# A minibinder for an Acinetobacter aromatic compounds catabolism protein

The starting design was an 88-residue, three-helix minibinder lying across the strands and neighbouring loops of its target, an aromatic compounds catabolism protein from the Acinetobacter calcoaceticus/baumannii complex.

Target sequence: MKQINGLEYLKSVMKRDLPHAPIHEIMNMKIVEVEYGYIVYQFSPQPCHVNLQGGIHGGYYASILDSVTGGAGHSTIDTNQRIVTIDLNTKMLRPLQVGKQYRSIGKLVNRGKEIIITEGYICDEEGKLYAHGSAVLKKLNID

Starting binder: HHGDDDDGDDDAELDARDERYLRAFRKFLEGLAPLVQPLDDAGLVDERSVARAMRIAAEQVLGSLGPEDEDAIAYYRAMRARLDRALQ

Modelled complex:
């Protein structure tokens, strides 16, 4: 397999030349846009994502925000790098609904030698905000 | 709201408490990035230095909040307390 940078990798996943991460399949989410420092997922919660009271589980929100903030960071790394999340902050603003379609948008805030800071949010098709978050990511050399 | 289609404007769909919290969150991020950057440039980033930067950014946000920012105050006080414990 050719060595490709993070942005090229994410574009290949979006085009289905490479598979989405298994957790993206479980969360029913897929990449629909990606550029340097910017990524958009589309997703729809399923019945398996509810808590005991029938609302969407808080861990589902966190998984979406982790993916989108991490994805925004991953779109900026070189071929011999990977990233890990050091800190993820989340705020849940409105309840998500089973079967409804949403978007999650991730954006680069700051990129340094080892540290990347990103933010993310969840909105519906009309742009209404459902959740917001941020991440501090650390770059690691694979070599 | 204007019109039955309820315009696609996010401002019409958020209440004032959510907007105040998001402004505070933005201030936190804007405060955090310049604190981390020089540490990163100098090769001094580790888990403790990031925690210290986050604690400073949280303190800066708290200093900028007023009595109407109850949700943000609670959020950043909790963050500060956890970071203080981690930095002992």

Helix 1 supplied most of the interface, running from binder L14, against target R94, to binder D40, beside target K113, E114 and I115. Binder V45, in the following loop, also touched target I115, while helix 2 met target V136 and D87. All structures and binding outcomes here were computed rather than measured.

## 1. E13->D

Binder E13, on helix 1, had no lasting contact with the target. Set against the starting design, E13->D was predicted to be equivalent. The shorter aspartate found no partner either, which probably explains the tie. The starting design stayed.

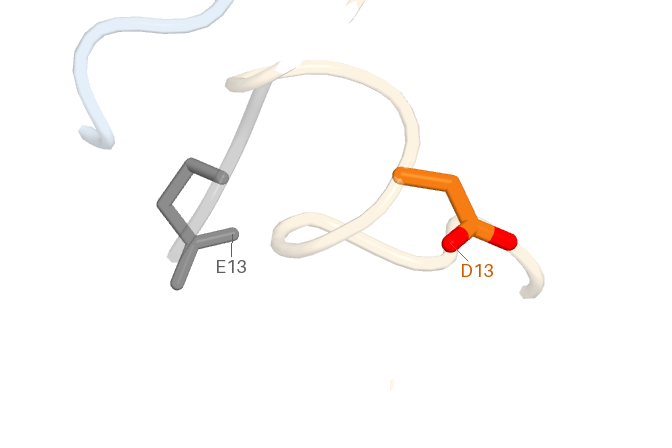
E13->D with the old binder laid onto the new pose, old side chain gray and new orange; target residues, blue in close-ups, are too distant to appear. In every panel, a dashed line is a polar contact in that particular model; some don't hold up in repeat predictions, and the text doesn't count them.

## 2. E13->D and L22->N

This candidate repeated E13->D and added L22->N, replacing a helix 1 leucine that touched target L129 and H132. Here's what the pair did: it left predicted affinity about unchanged, and was not kept.

N22 touched only target H132, but binder D11 gained a salt bridge to target K128, and binder Y75 a hydrogen bond to the backbone of target T90. Those gains may have offset the lost packing.

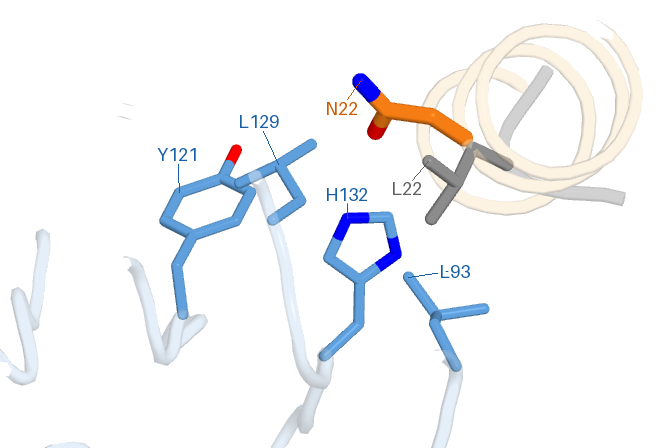
L22->N with target L93, Y121, L129 and H132.

## 3. D40->A

Binder D40 rested against target K113, E114 and I115 and hydrogen-bonded to their backbone, despite the nearby negative charge of E114. With D40->A, predicted binding suffered.

The binder could no longer be placed reliably. A carboxylate can accept hydrogen bonds from backbone NH groups and a methyl group cannot, so alanine probably removed an anchor.

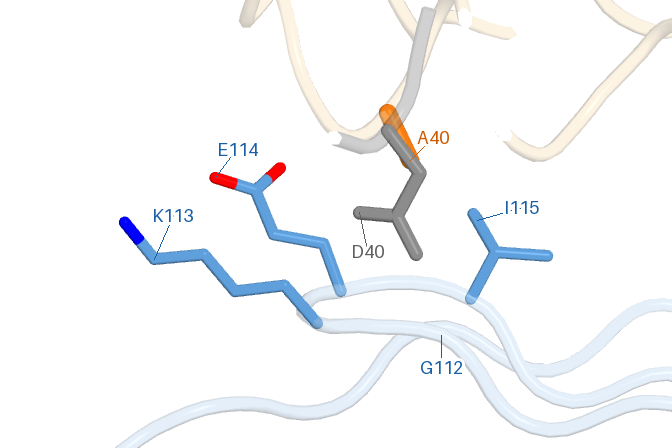
D40->A with target G112, K113, E114 and I115.

## 4. Y21->M

Binder Y21, on helix 1, lay against target K91. Y21->M versus the starting design: far stronger in the prediction, making it the best design so far.

M21 only grazed target K91 and L93. Binder F25 gained target K91 and lost S134, while binder L22 lost target H132. A flexible methionine may have let the helix settle better than a bulky ring did, though the contacts don't explain so large a gain.

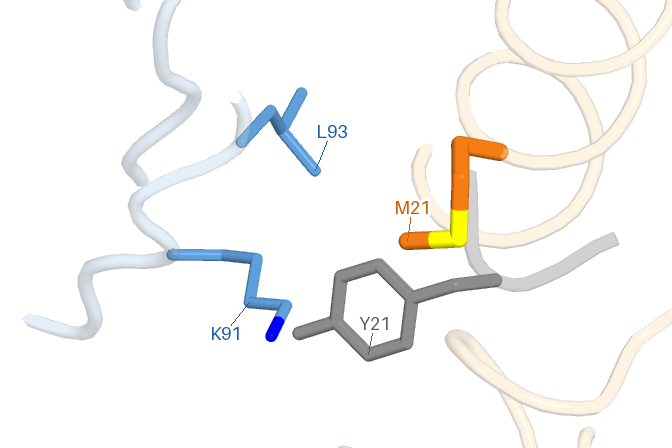
Y21->M with target K91 and L93.

## 5. D11->E

Binder D11, early in helix 1, had no regular partner on the target. Here's what D11->E did: it kept modelled affinity about level. The longer side chain still made no persistent contact, so the extra reach apparently bought nothing, and D11 stayed.

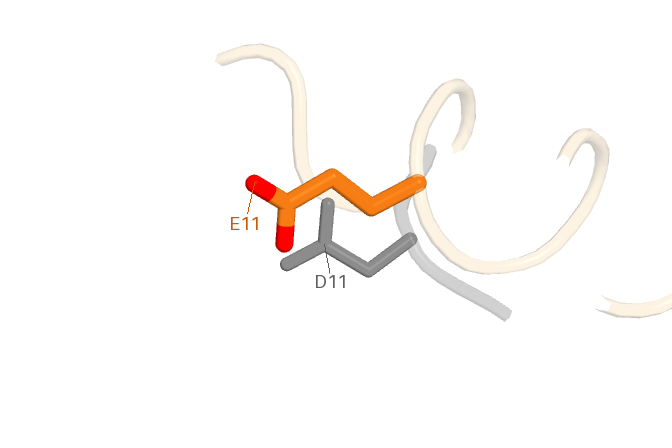
D11->E, with no target residue near enough to draw.

## 6. R82->L

In the best design so far, binder R82 on helix 3 hydrogen-bonded to target N89. As for R82->L, predicted binding suffered badly.

The model gave no trustworthy placement. Leucine has neither arginine's reach nor its hydrogen-bonding tip, so helix 3 may have lost a polar tether.

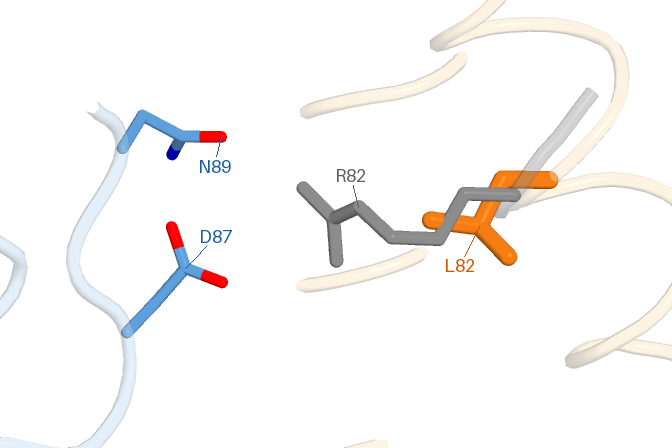
R82->L with target D87 and N89.

## 7. L29->K

Binder L29, midway along helix 1, nestled against target V109, E119 and S134. Compared with the best design so far, L29->K was predicted to be far weaker.

How this binder sat was uncertain. Lysine could in principle pair with target E119, but the cost of burying a charge where leucine had fitted probably outweighed any attraction.

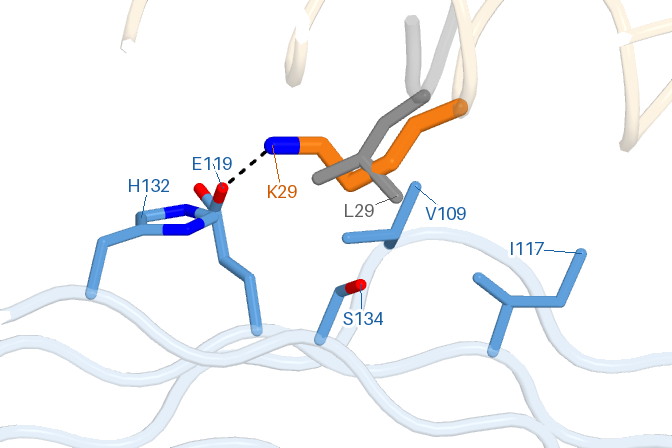
L29->K with target V109, I117, E119, H132 and S134.

## 8. M79->A and R82->S

Both helix 3 residues met target N89, M79 through packing and R82 through a hydrogen bond. Here's what M79->A with R82->S did: it sharply lowered predicted affinity.

Neither small replacement stayed in touch with the target. New contacts from binder D18 to target L129, and binder F25 to target L93, evidently did not compensate. The result fits a role for R82, although M79's share cannot be separated.

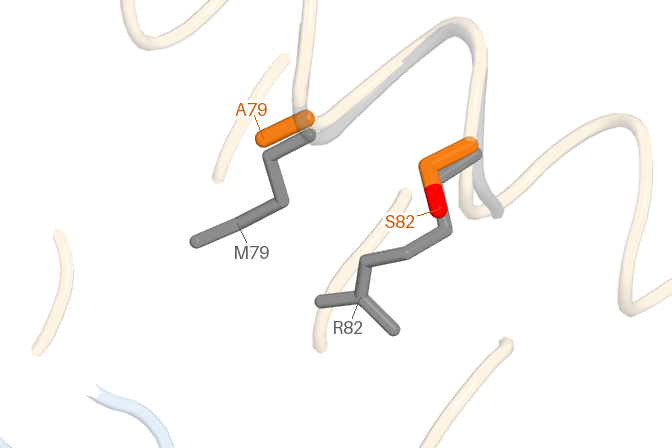
R82->S and M79->A with the old binder laid onto the new pose and no target residue near enough to draw.

## 9. D11->E and D18->I

On helix 1, binder D11 lacked a stable partner, while D18 formed a salt bridge with target R94. With D11->E and D18->I together, predicted binding improved, and both were carried forward alongside M21.

I18 lay against target L93, R94 and L129, and E11 formed salt bridges with target R94 and K128. Binder L14 and M21 also settled against target R94 and K91, respectively. Since D11->E alone had been neutral, isoleucine covering the two leucines likely drove the gain, perhaps helped by the glutamate's new pairings.

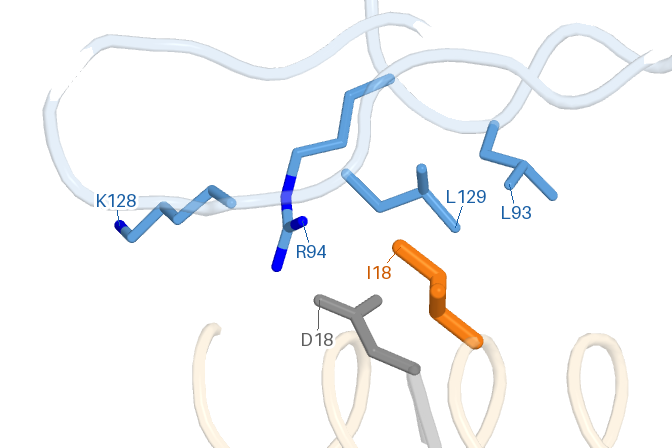
D18->I with target L93, R94, K128 and L129.

## 10. M21->H and R82->H

Binder M21 now touched target K91 and L93, while binder R82 just brushed target N89. M21->H plus R82->H versus the best design so far: far weaker, by prediction.

H21 kept target K91 and hydrogen-bonded to H132 but lost L93, and H82 had no lasting contact. Packing also shifted around binder F25 and L29. Either a polar ring at 21 or shorter reach at 82 could have been responsible.

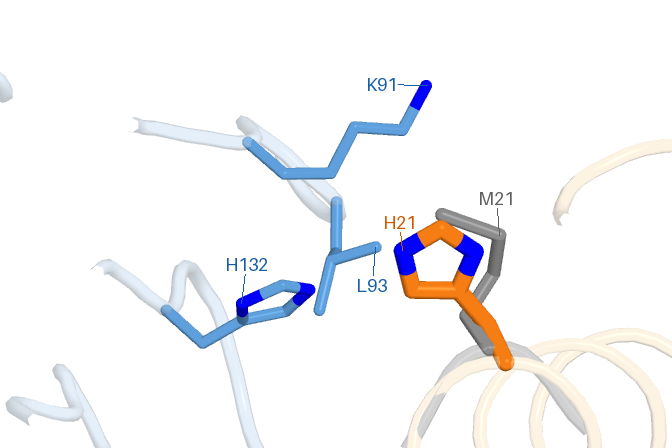
M21->H with target K91, L93 and H132.

## 11. L14->Y and D40->I

Binder L14 leaned on target R94, and binder D40 held the target backbone from K113 to I115. Here's what L14->Y with D40->I did: it greatly reduced expected affinity.

No dependable arrangement emerged. Like alanine, isoleucine cannot make aspartate's hydrogen bonds, which makes position 40 a suspect, but the tyrosine was never tested alone.

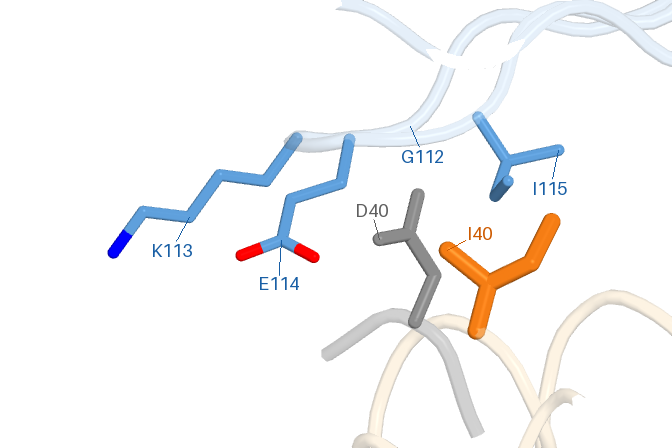
D40->I with target G112, K113, E114 and I115.

## 12. I18->V and A33->L

Binder I18 covered target L93, R94 and L129, and binder A33, further along helix 1, sat against target N110. When it came to I18->V with A33->L, modelled binding suffered heavily.

V18 lost target R94, while L33 still touched N110. Binder L32 and V36 both lost target I117, and binder L29 lost target S134, though binder R82 gained a salt bridge to target D87. The larger leucine may have propped the helix away, but the smaller valine could also have contributed.

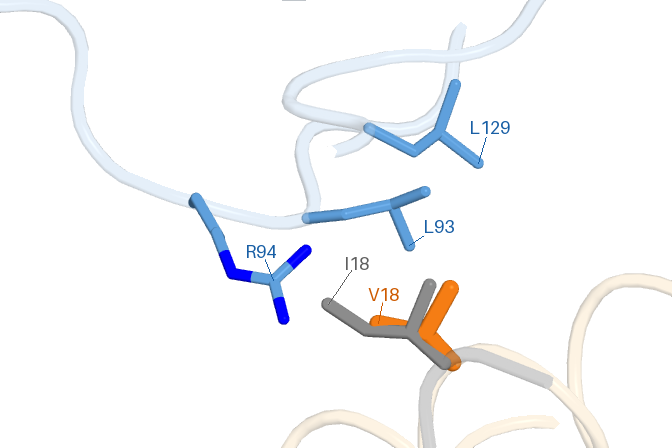
I18->V with target L93, R94 and L129.

## 13. L32->I and D40->L

Binder L32 on helix 1 touched target I117, and binder D40 lay along target G112 to I115. Against the best design so far, L32->I with D40->L was computed to be far weaker.

The binder's position was unresolved. Losing the aspartate's hydrogen bonds was again a plausible cause, although beta-branched isoleucine also suits a helix less well than leucine.

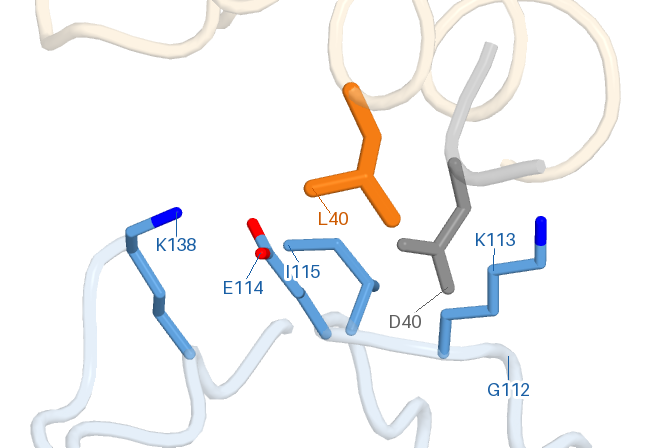
D40->L with target G112, K113, E114, I115 and K138.

## 14. Y75->W and R82->A

On helix 3, binder Y75 rested on target K91, and binder R82 lightly touched target N89. Here's what Y75->W with R82->A did: it cut predicted affinity steeply.

W75 still met target K91, but A82 had no regular partner. Binder M21 lost target K91, and binder M79 lost target N89. The larger ring may have disturbed its neighbours, or removing arginine may have loosened helix 3.

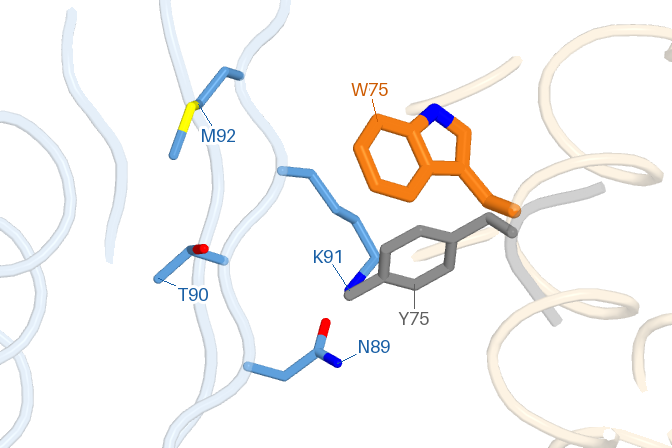
Y75->W with target N89, T90, K91 and M92.

## 15. V45->A and V50->I

Binder V45 in the loop touched target I115, and binder V50 on helix 2 touched target V136. On making V45->A and V50->I, predicted binding improved, and this became the best design so far.

Both new residues kept the same partners, so the contacts don't explain the gain. Less bulk in the loop and more on the helix may have fitted this hydrophobic surface better, but neither mutation was isolated.

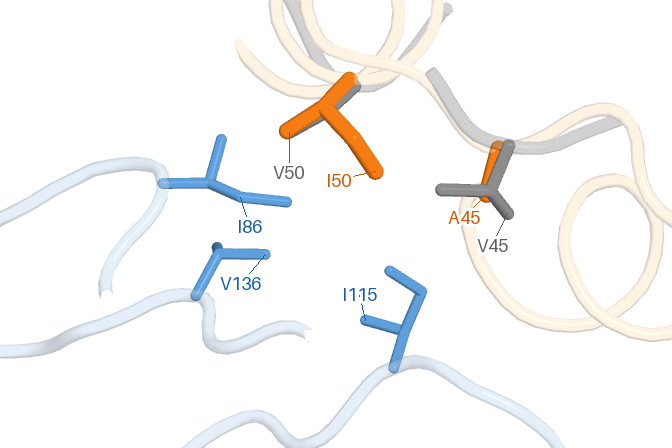
V50->I and V45->A with target I86, I115 and V136.

## 16. A45->Q and Y75->T

Binder A45 sat against target I115, and binder Y75 against target K91. A45->Q with Y75->T versus the best design so far: weaker in the model.

Q45 kept target I115 and hydrogen-bonded to E114, whose charge was no longer close to binder D40. T75 hydrogen-bonded to target K91, but binder I50 lost target V136. The new hydrogen bonds, which compete with water, perhaps failed to repay the lost packing.

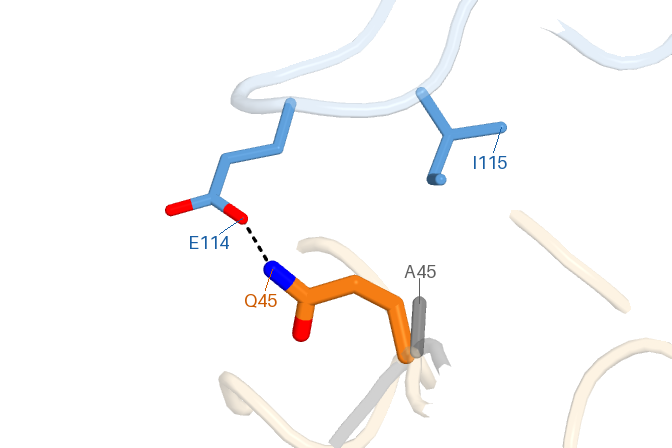
A45->Q with target E114 and I115.

## 17. F25->Y and L32->K

On helix 1, binder F25 lay against target K91 and H132, and binder L32 against target I117. Here's what F25->Y with L32->K did: it lowered predicted affinity by a wide margin.

The modelled placement was too uncertain to interpret. Both mutations put polar groups on the binder's hydrophobic face, and either might have been costly to bury.

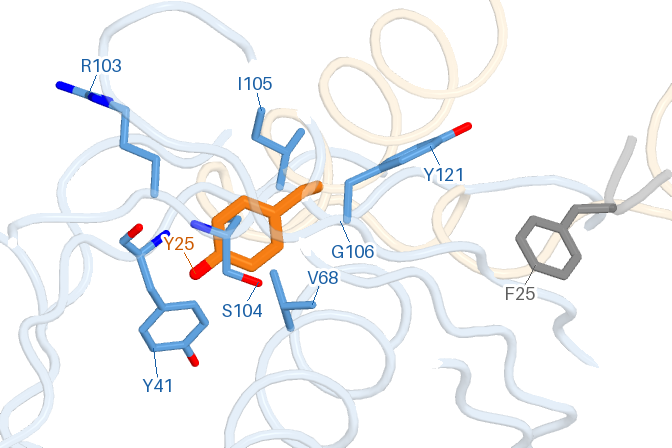
F25->Y with the variant laid onto the earlier design's pose, shown with target Y41, V68, R103 to G106 and Y121.

## What this target wants from a binder

The best design overall was candidate 15, carrying D11->E, D18->I, Y21->M, V45->A and V50->I. It was predicted to bind far better than the start, with a confidently modelled interface.

Final binder: HHGDDDDGDDEAELDARIERMLRAFRKFLEGLAPLVQPLDDAGLADERSIARAMRIAAEQVLGSLGPEDEDAIAYYRAMRARLDRALQ

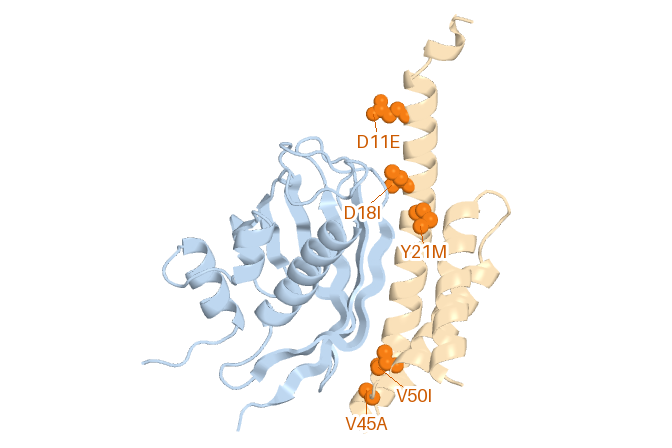
The whole final complex, target pale blue and binder pale orange, with side chains that differ from the start as orange spheres.

The predictions favor a hydrophobic face along binder helix 1: I18 over target L93 and L129, flexible M21 and aromatic F25 beside target K91, L29 against target V109, and L32 and V36 over target I117. Binder A45 and I50, favored as a pair, extend that packing across target I115 and V136.

They also favor specific polar anchors around this face. Binder D40 hydrogen-bonds to the target backbone from K113 to I115, and binder R82 reaches target D87 and N89. Every candidate that replaced either fared worse. Acidic binder E11 and D15 complement target K128 and R94, although their separate value was not established.

The predictions argue against removing those anchors, placing lysine at binder position 29, or returning to tyrosine at 21. More tentatively, because the mutations came in pairs, they discourage bulk at 33, charge at 32, and trading packing for extra hydrogen bonds.